Q: The target is a DUF3168 domain-containing protein from Bordetella, possibly just one domain of it: MNQWEVQVAIYQRLTTDAPVVSLVGTRVYDDVPQNTVFPYIVIGEASAVEWSQDCGLGADTDVVIHVWDRPSQAGGPQGRKRTKQILQAVYESLHRYNLPIDDTYCVDLQATFQETFLDPDGITRHGVIRFRLLTTYS

The starting binder is a nanobody, numbered sequentially along its chain: QVQLVESGGGLVQAGGSLRLSCVVSGSISDNTAMGWYRQAPGKQRELVAAINNDGSTSYVDSVKGRFTISKDNAKKTVYLQMNSLKPEDTADYFCNLVEFGSRDGDVWGQGTQVTVSS

Predicted structure:
Amino acid sequence: MNQWEVQVAIYQRLTTDAPVVSLVGTRVYDDVPQNTVFPYIVIGEASAVEWSQDCGLGADTDVVIHVWDRPSQAGGPQGRKRTKQILQAVYESLHRYNLPIDDTYCVDLQATFQETFLDPDGITRHGVIRFRLLTTYS
Amino acid sequence: QVQLVESGGGLVQAGGSLRLSCVVSGSISDNTAMGWYRQAPGKQRELVAAINNDGSTSYVDSVKGRFTISKDNAKKTVYLQMNSLKPEDTADYFCNLVEFGSRDGDVWGQGTQVTVSS
Repeated sequence: MNQWEVQVAIYQRLTTDAPVVSLVGTRVYDDVPQNTVFPYIVIGEASAVEWSQDCGLGADTDVVIHVWDRPSQAGGPQGRKRTKQILQAVYESLHRYNLPIDDTYCVDLQATFQETFLDPDGITRHGVIRFRLLTTYS
Repeated sequence: QVQLVESGGGLVQAGGSLRLSCVVSGSISDNTAMGWYRQAPGKQRELVAAINNDGSTSYVDSVKGRFTISKDNAKKTVYLQMNSLKPEDTADYFCNLVEFGSRDGDVWGQGTQVTVSS
């Protein structure tokens, strides 16, 4: 399994899904540029373990997706609402979605974990959602 | 280095149309998303429309049915066709490109002004 192709497939899905794009626009990254505008999504490293079945080989891939946000105005009552909205949009975009990946068959894609945090600076909100992707080689 | 140059802005009466162009110079990979954003005086820059490398498009609700984003890969140009323009569409319009997996993969143009008079 090419873990880069998994990250690219997730990228393609998130950047074409209107609920996600309405929240973050084009700001879905692998490596975050300096001084980027909040909110944004980061597609983290994929880690894969070989998965065998009777008729062939596949992969059991773990992917972490990060959401970063800050209030646009100091002292506003926004809390973590927008961070949670983005996490929900990512969840709905990917959970059980048949992710198209070149030369690979998507068996299942499911969210396994999500959490929100306030960073130590007291202003940066960080969301995390993890996915398990089961694939077979075609 | 990727650069973006917008053109096509101007003054138009309400109900009119404009077509914005964004010409991309430099090398770009297959893993890009491009979009148009706009910023009115005193407001934050907001997404208008986005187009993925596979041609899939997304729009904010306020422009659906009136604006169309498209691209010409041979000319390395992204367009925003703006129809049925309203005074609230008045803003600076900016082209943006994000290339997934690139160190320098978040690029903005200088902007083009659109003014819609009533």

How does it sit on the target?

A: It covers a helical stretch and the adjoining loop. From the binder's CDR3, Phe100 lies among the target's Trp4, Gln7, Val8, Tyr11, Tyr29, Asp30 and Ile43, while Asn96 hydrogen-bonds to target Thr26 and Asp106 to target Tyr29. CDR1 meets the target's Val8 and Tyr11, and CDR2 reaches its Gln12, Thr15 and Thr16. Framework residues Tyr37 and Leu47 lie along the target between Val21 and Arg27.

However plausible they seem, all structures and binding effects here are computed, not measured. Each mutant is compared with the reference, meaning the best design so far.

Q: True or false: swapping Asn96 to Tyr in CDR3 weakens binding.

A: True, it is predicted to become far weaker. Asn96 hydrogen-bonds to target Thr26, whereas the mutant has no reliable pose. A bulky ring probably cannot fit where the short amide makes that bond.

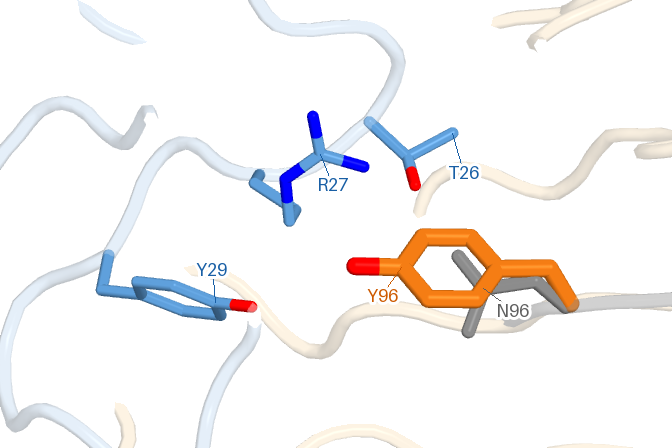
Asn96 to Tyr, overlaid on the earlier pose near target Thr26, Arg27 and Tyr29, with the old side chain gray, the new one orange and target residues blue. Only one of the repeated predictions is pictured each time, with dashes for its possible hydrogen bonds; the discussion ignores those that don't recur across predictions.

Q: Would the Phe100 to Met mutant, also in CDR3, outcompete the reference?

A: No, it is expected to lose badly. Phe100 bridges the target's helix and loop, touching aromatic Trp4, Tyr11 and Tyr29 among others. With methionine, no convincing complex emerges. It is hydrophobic too, but a flexible chain may be a poor substitute for a flat ring.

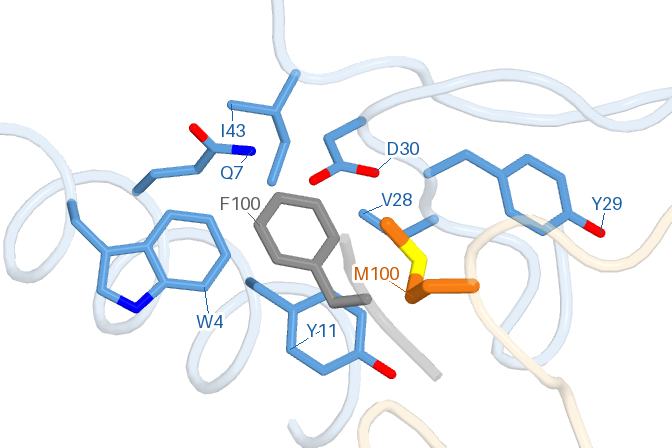
Phe100 to Met, with target Trp4, Gln7, Tyr11, Tyr29 and Ile43.

Q: Is the Thr32 to Tyr mutant, in CDR1, a poorer binder than the reference?

A: No, it is predicted to be a better one. Threonine and tyrosine both only graze target Tyr11, so the contacts do not explain the gain. This mutant becomes the reference.

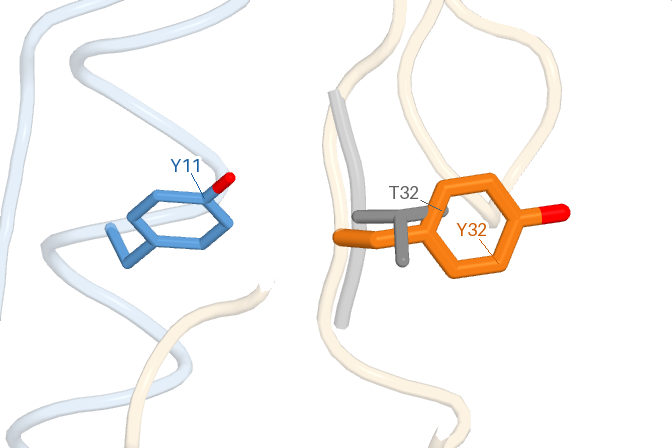
Thr32 to Tyr, beside target Tyr11.

Q: With Val98 to Asn in CDR3, is binding tightened or loosened?

A: Seemingly neither, as modelled. Valine rests against the target's Thr26 and Tyr29. Asparagine keeps the Tyr29 contact and a backbone hydrogen bond to target Tyr11, and adds hydrogen bonds to the backbone of target Thr26 and Val28. These may only repay the lost hydrophobic contact and the cost of taking an amide out of water. Val98 stays.

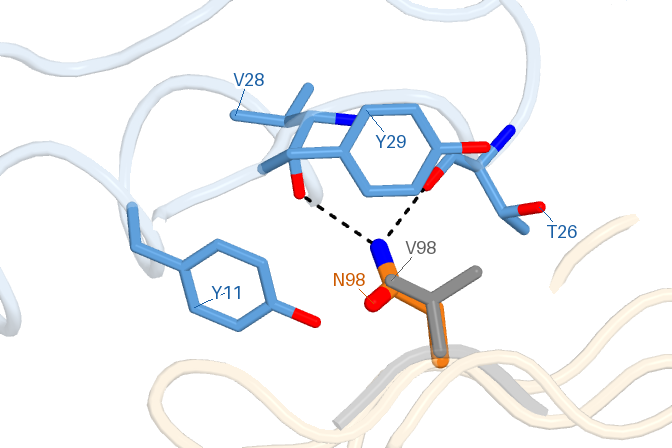
Val98 to Asn, with target Tyr11, Thr26, Val28 and Tyr29.

Q: True or false: Asn52 to Tyr, in CDR2, makes a weaker binder.

A: True, and the predicted drop is large. In the reference, Asn52 sits against target Thr16, but the mutant cannot be placed with confidence. There may be too little room beside the helix for a ring.

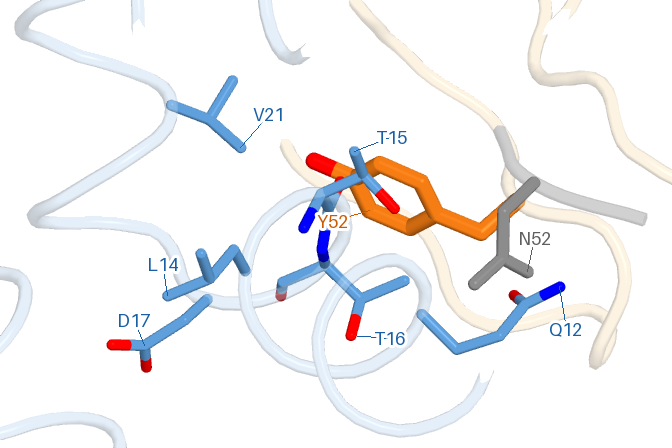
Asn52 to Tyr, overlaid on the earlier pose near target Gln12, Thr15 and Thr16.

Q: Would a mutant with Phe100 to Leu in CDR3 outcompete the reference?

A: No, it is predicted to fall far behind. Phenylalanine's broad contact with the target, from Trp4 across to Tyr29 and Ile43, gives way to an uncertain pose. Taken with methionine, this suggests that the site needs the size and shape of the ring as well as hydrophobicity.

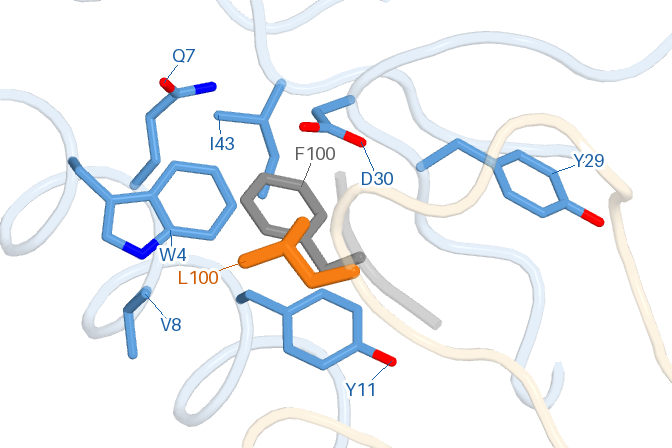
Phe100 to Leu, with target Trp4, Val8, Tyr11, Tyr29 and Ile43.

Q: Does Gly35 to Tyr, at the end of CDR1, give a poorer binder?

A: Yes, a much poorer one in the prediction. Gly35 just brushes target Thr26, and with tyrosine no dependable binding arrangement appears. Glycine's lack of a side chain may be what lets the target's loop come so close.

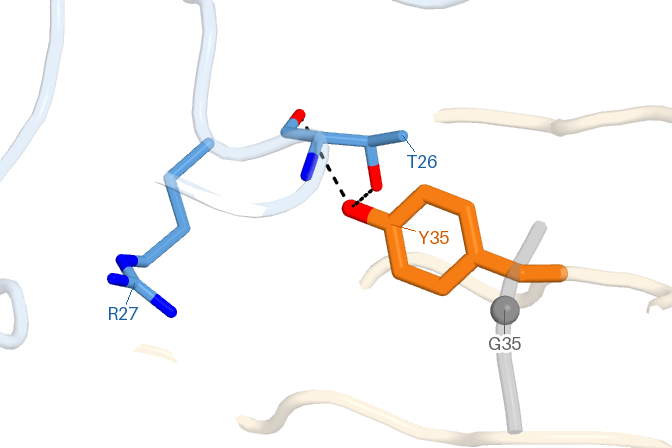
Gly35 to Tyr, near target Thr26 and Arg27.

Q: Does Asn53 to Lys in CDR2 tighten or loosen binding?

A: Neither, going by the prediction. Asn53 has no lasting contact with the target, and lysine only skims target Gln12. The position probably faces mostly water, which suits either polar side chain. The swap is not kept.

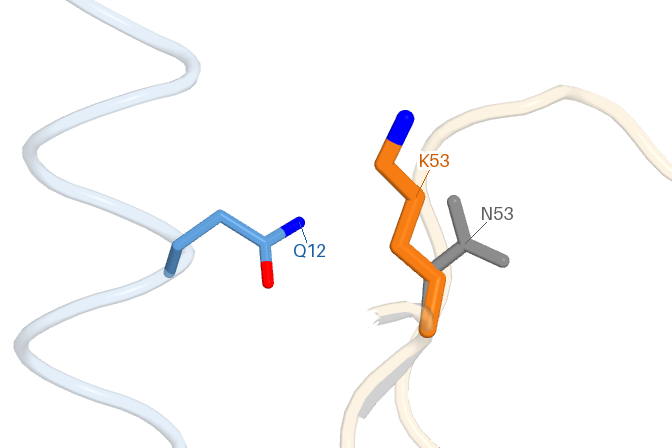
Asn53 to Lys, beside target Gln12.

Q: True or false: Asn52 to Asp in CDR2 weakens binding.

A: True, it is expected to be much weaker. Asn52 lies against target Thr16, while the aspartate mutant finds no trustworthy pose. The two are nearly the same size, so crowding cannot be the whole story here. Aspartate brings a charge and cannot donate a hydrogen bond, which suggests that this spot wants a small, neutral amide.

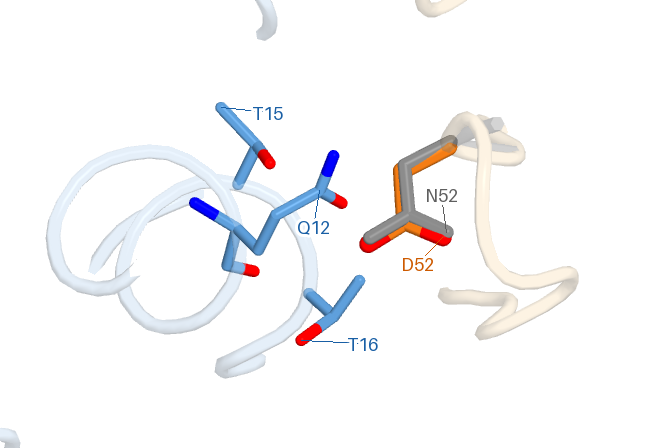
Asn52 to Asp, overlaid on the earlier pose near target Gln12, Thr15 and Thr16.

Q: Would the Arg103 to Trp mutant, in CDR3, beat the reference to the target?

A: No, it is predicted to lose by a wide margin. Arg103 makes no steady contact, and tryptophan hardly reaches target Asp31, so direct contacts leave the loss unexplained. Arginine might support the shape of CDR3, or its charge might suit the target's nearby Asp30 and Asp31.

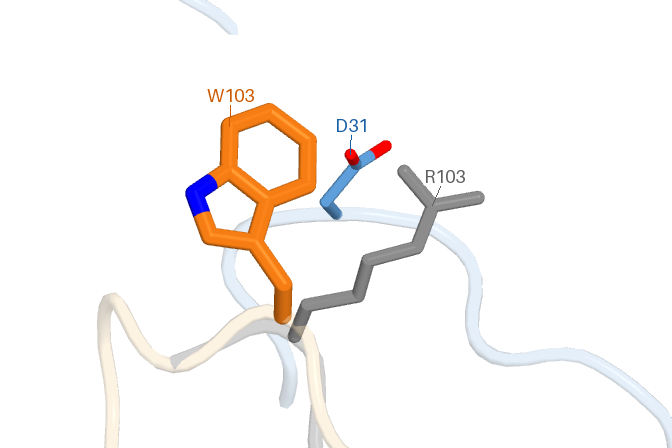
Arg103 to Trp, beside target Asp31.

Q: Is the Gly101 to Tyr mutant, also in CDR3, a poorer binder?

A: Yes, it is modelled as poorer. Glycine lightly touches the target's Trp4 and Asp30. Tyrosine packs against Trp4, and binder Phe100 gains a backbone-to-backbone hydrogen bond with Asp30, but binder Asp106 loses contact with target Pro33. The new contacts may come at the price of straining a loop that benefits from glycine's flexibility. Gly101 stays.

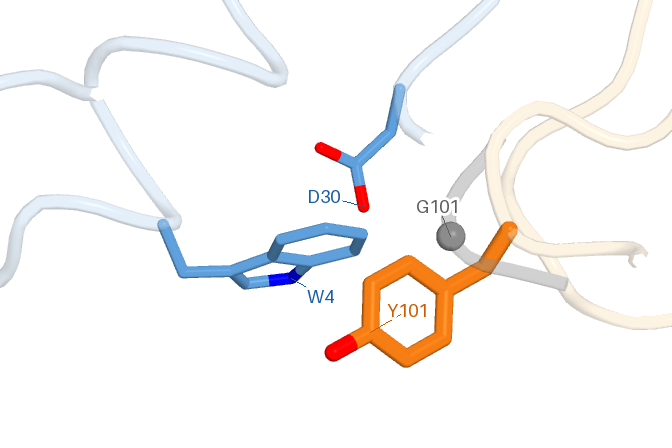
Gly101 to Tyr, with target Trp4 and Asp30.

Q: With Asn31 to Thr in CDR1, is binding tightened or loosened?

A: Tightened, by the look of the prediction. Asparagine rests on target Val8, and threonine touches both Val8 and target Tyr11. Its branched side chain, with a methyl group, plausibly suits this hydrophobic face of the helix better. The reference now carries Thr31 and Tyr32.

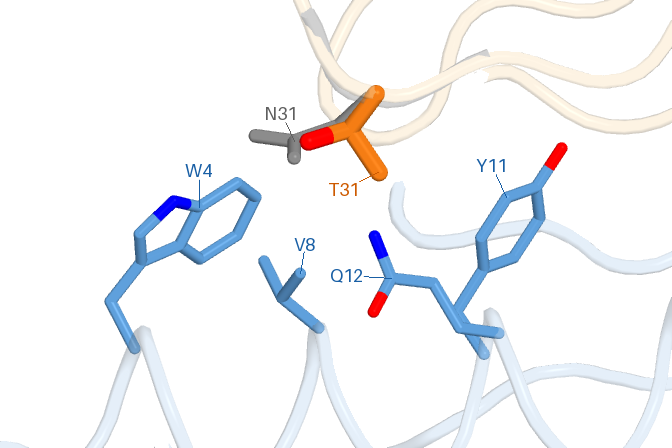
Asn31 to Thr, with target Trp4, Val8, Tyr11 and Gln12.

Q: True or false: Asp54 to Leu in CDR2 makes a weaker binder.

A: False, it is predicted to become far stronger. Aspartate has no consistent contact, whereas leucine settles against target Gln12. Its binder neighbours gain too: Asn52 and Ser56 hydrogen-bond to target Thr16, and Ser58 meets target Ala18, although Asp106 loses target Pro33. Replacing a charge with a nonpolar side chain may let CDR2 seat more snugly on the helix. Leu54 joins the reference.

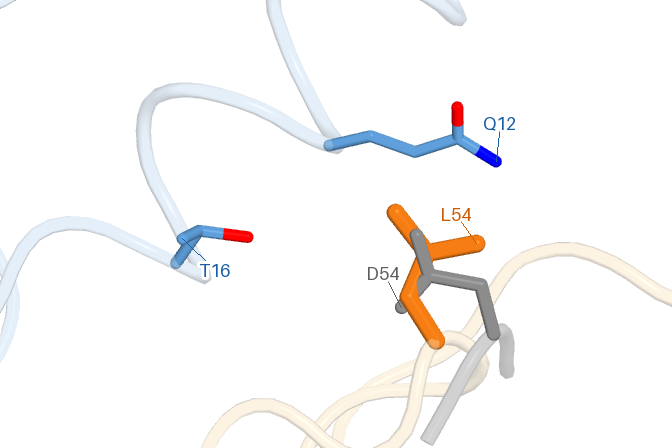
Asp54 to Leu, with target Gln12 and Thr16.

Q: Would the Thr31 to Ile mutant, in CDR1, outcompete the reference?

A: Plausibly not; they are predicted to be evenly matched. In the current reference, Thr31 packs only against target Tyr11, and isoleucine touches target Val8 as well. Both side chains are branched and reach Tyr11, which may matter more than extra hydrophobic bulk. Thr31 stays.

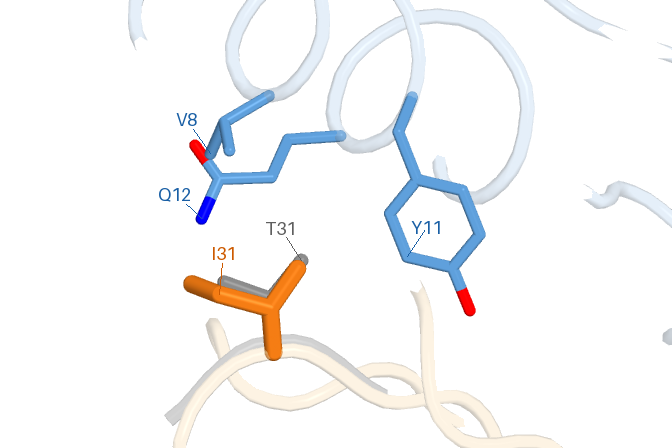
Thr31 to Ile, with target Val8, Tyr11 and Gln12.

Q: Does Ser56 to Asp in CDR2 give a poorer binder?

A: Yes, it is computed to be poorer. Serine hydrogen-bonds to target Thr16, while aspartate merely rests against it. Binder Asn52 also loses its bonds to target Thr15 and Thr16, and binder Ala33 its contact with target Thr26, though binder Val98 gains a backbone bond to target Tyr11. The charge seems to upset a network of neutral polar groups, so Ser56 stays.

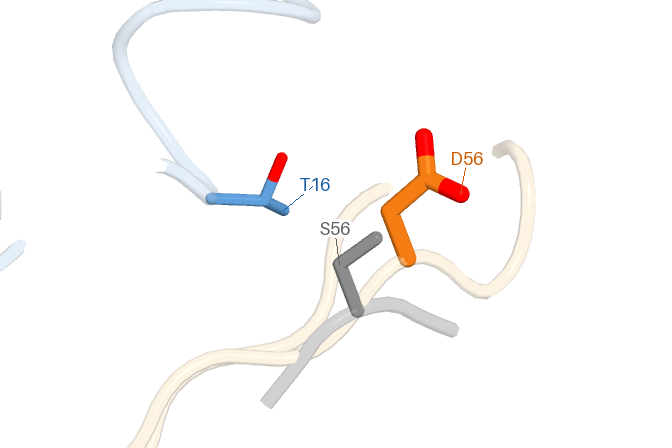
Ser56 to Asp, beside target Thr16.

Q: With Gly35 to Pro in CDR1, is binding tightened or loosened?

A: Greatly loosened, according to the prediction. Glycine's faint contact with target Thr26 gives way to a complex with no clear pose. Proline adds bulk and restricts the backbone. Together with tyrosine, it suggests that this position has little room to spare.

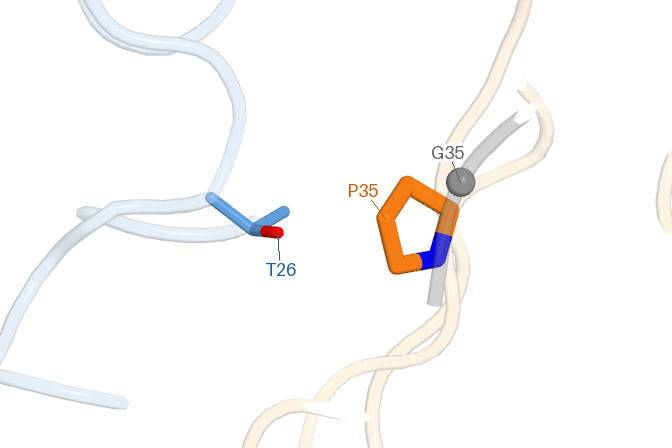
Gly35 to Pro, beside target Thr26.

Q: Which design comes out best overall?

A: The one combining Asn31 to Thr, Thr32 to Tyr and Asp54 to Leu. It is predicted to bind far better than the start, with a confidently modelled interface.

Its sequence is: QVQLVESGGGLVQAGGSLRLSCVVSGSISDTYAMGWYRQAPGKQRELVAAINNLGSTSYVDSVKGRFTISKDNAKKTVYLQMNSLKPEDTADYFCNLVEFGSRDGDVWGQGTQVTVSS

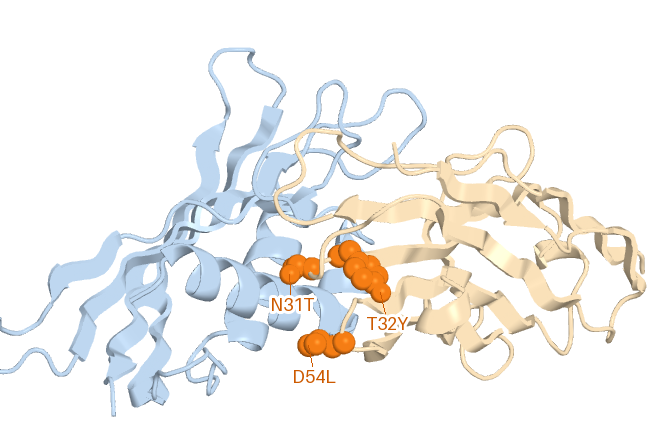
The whole final complex, with the target pale blue, the binder pale orange and side chains that differ from the start as orange spheres.

Q: What does this target want from a binder?

A: The predictions favor an aromatic anchor at binder Phe100, between the target's helix and loop, and compact residues facing target Thr26: Asn96 to hydrogen-bond and Gly35 to leave room. Binder Tyr37, Leu47 and Asp106 also hold contacts in the final model, though no swap tests them.

Along the target's helix, they favor neutral polar Asn52 and Ser56 by Thr15 and Thr16, nonpolar Leu54 against Gln12, and a branched residue at binder position 31 against Tyr11. Tyr32 helps for reasons that are unclear, while binder positions 53 and 98 tolerate the alternatives tried.

They argue against aspartate at binder positions 52, 54 and 56, tyrosine at 35, 52, 96 and 101, proline at 35, methionine or leucine at 100, and tryptophan in place of Arg103. Extra contacts alone do not guarantee better predicted binding.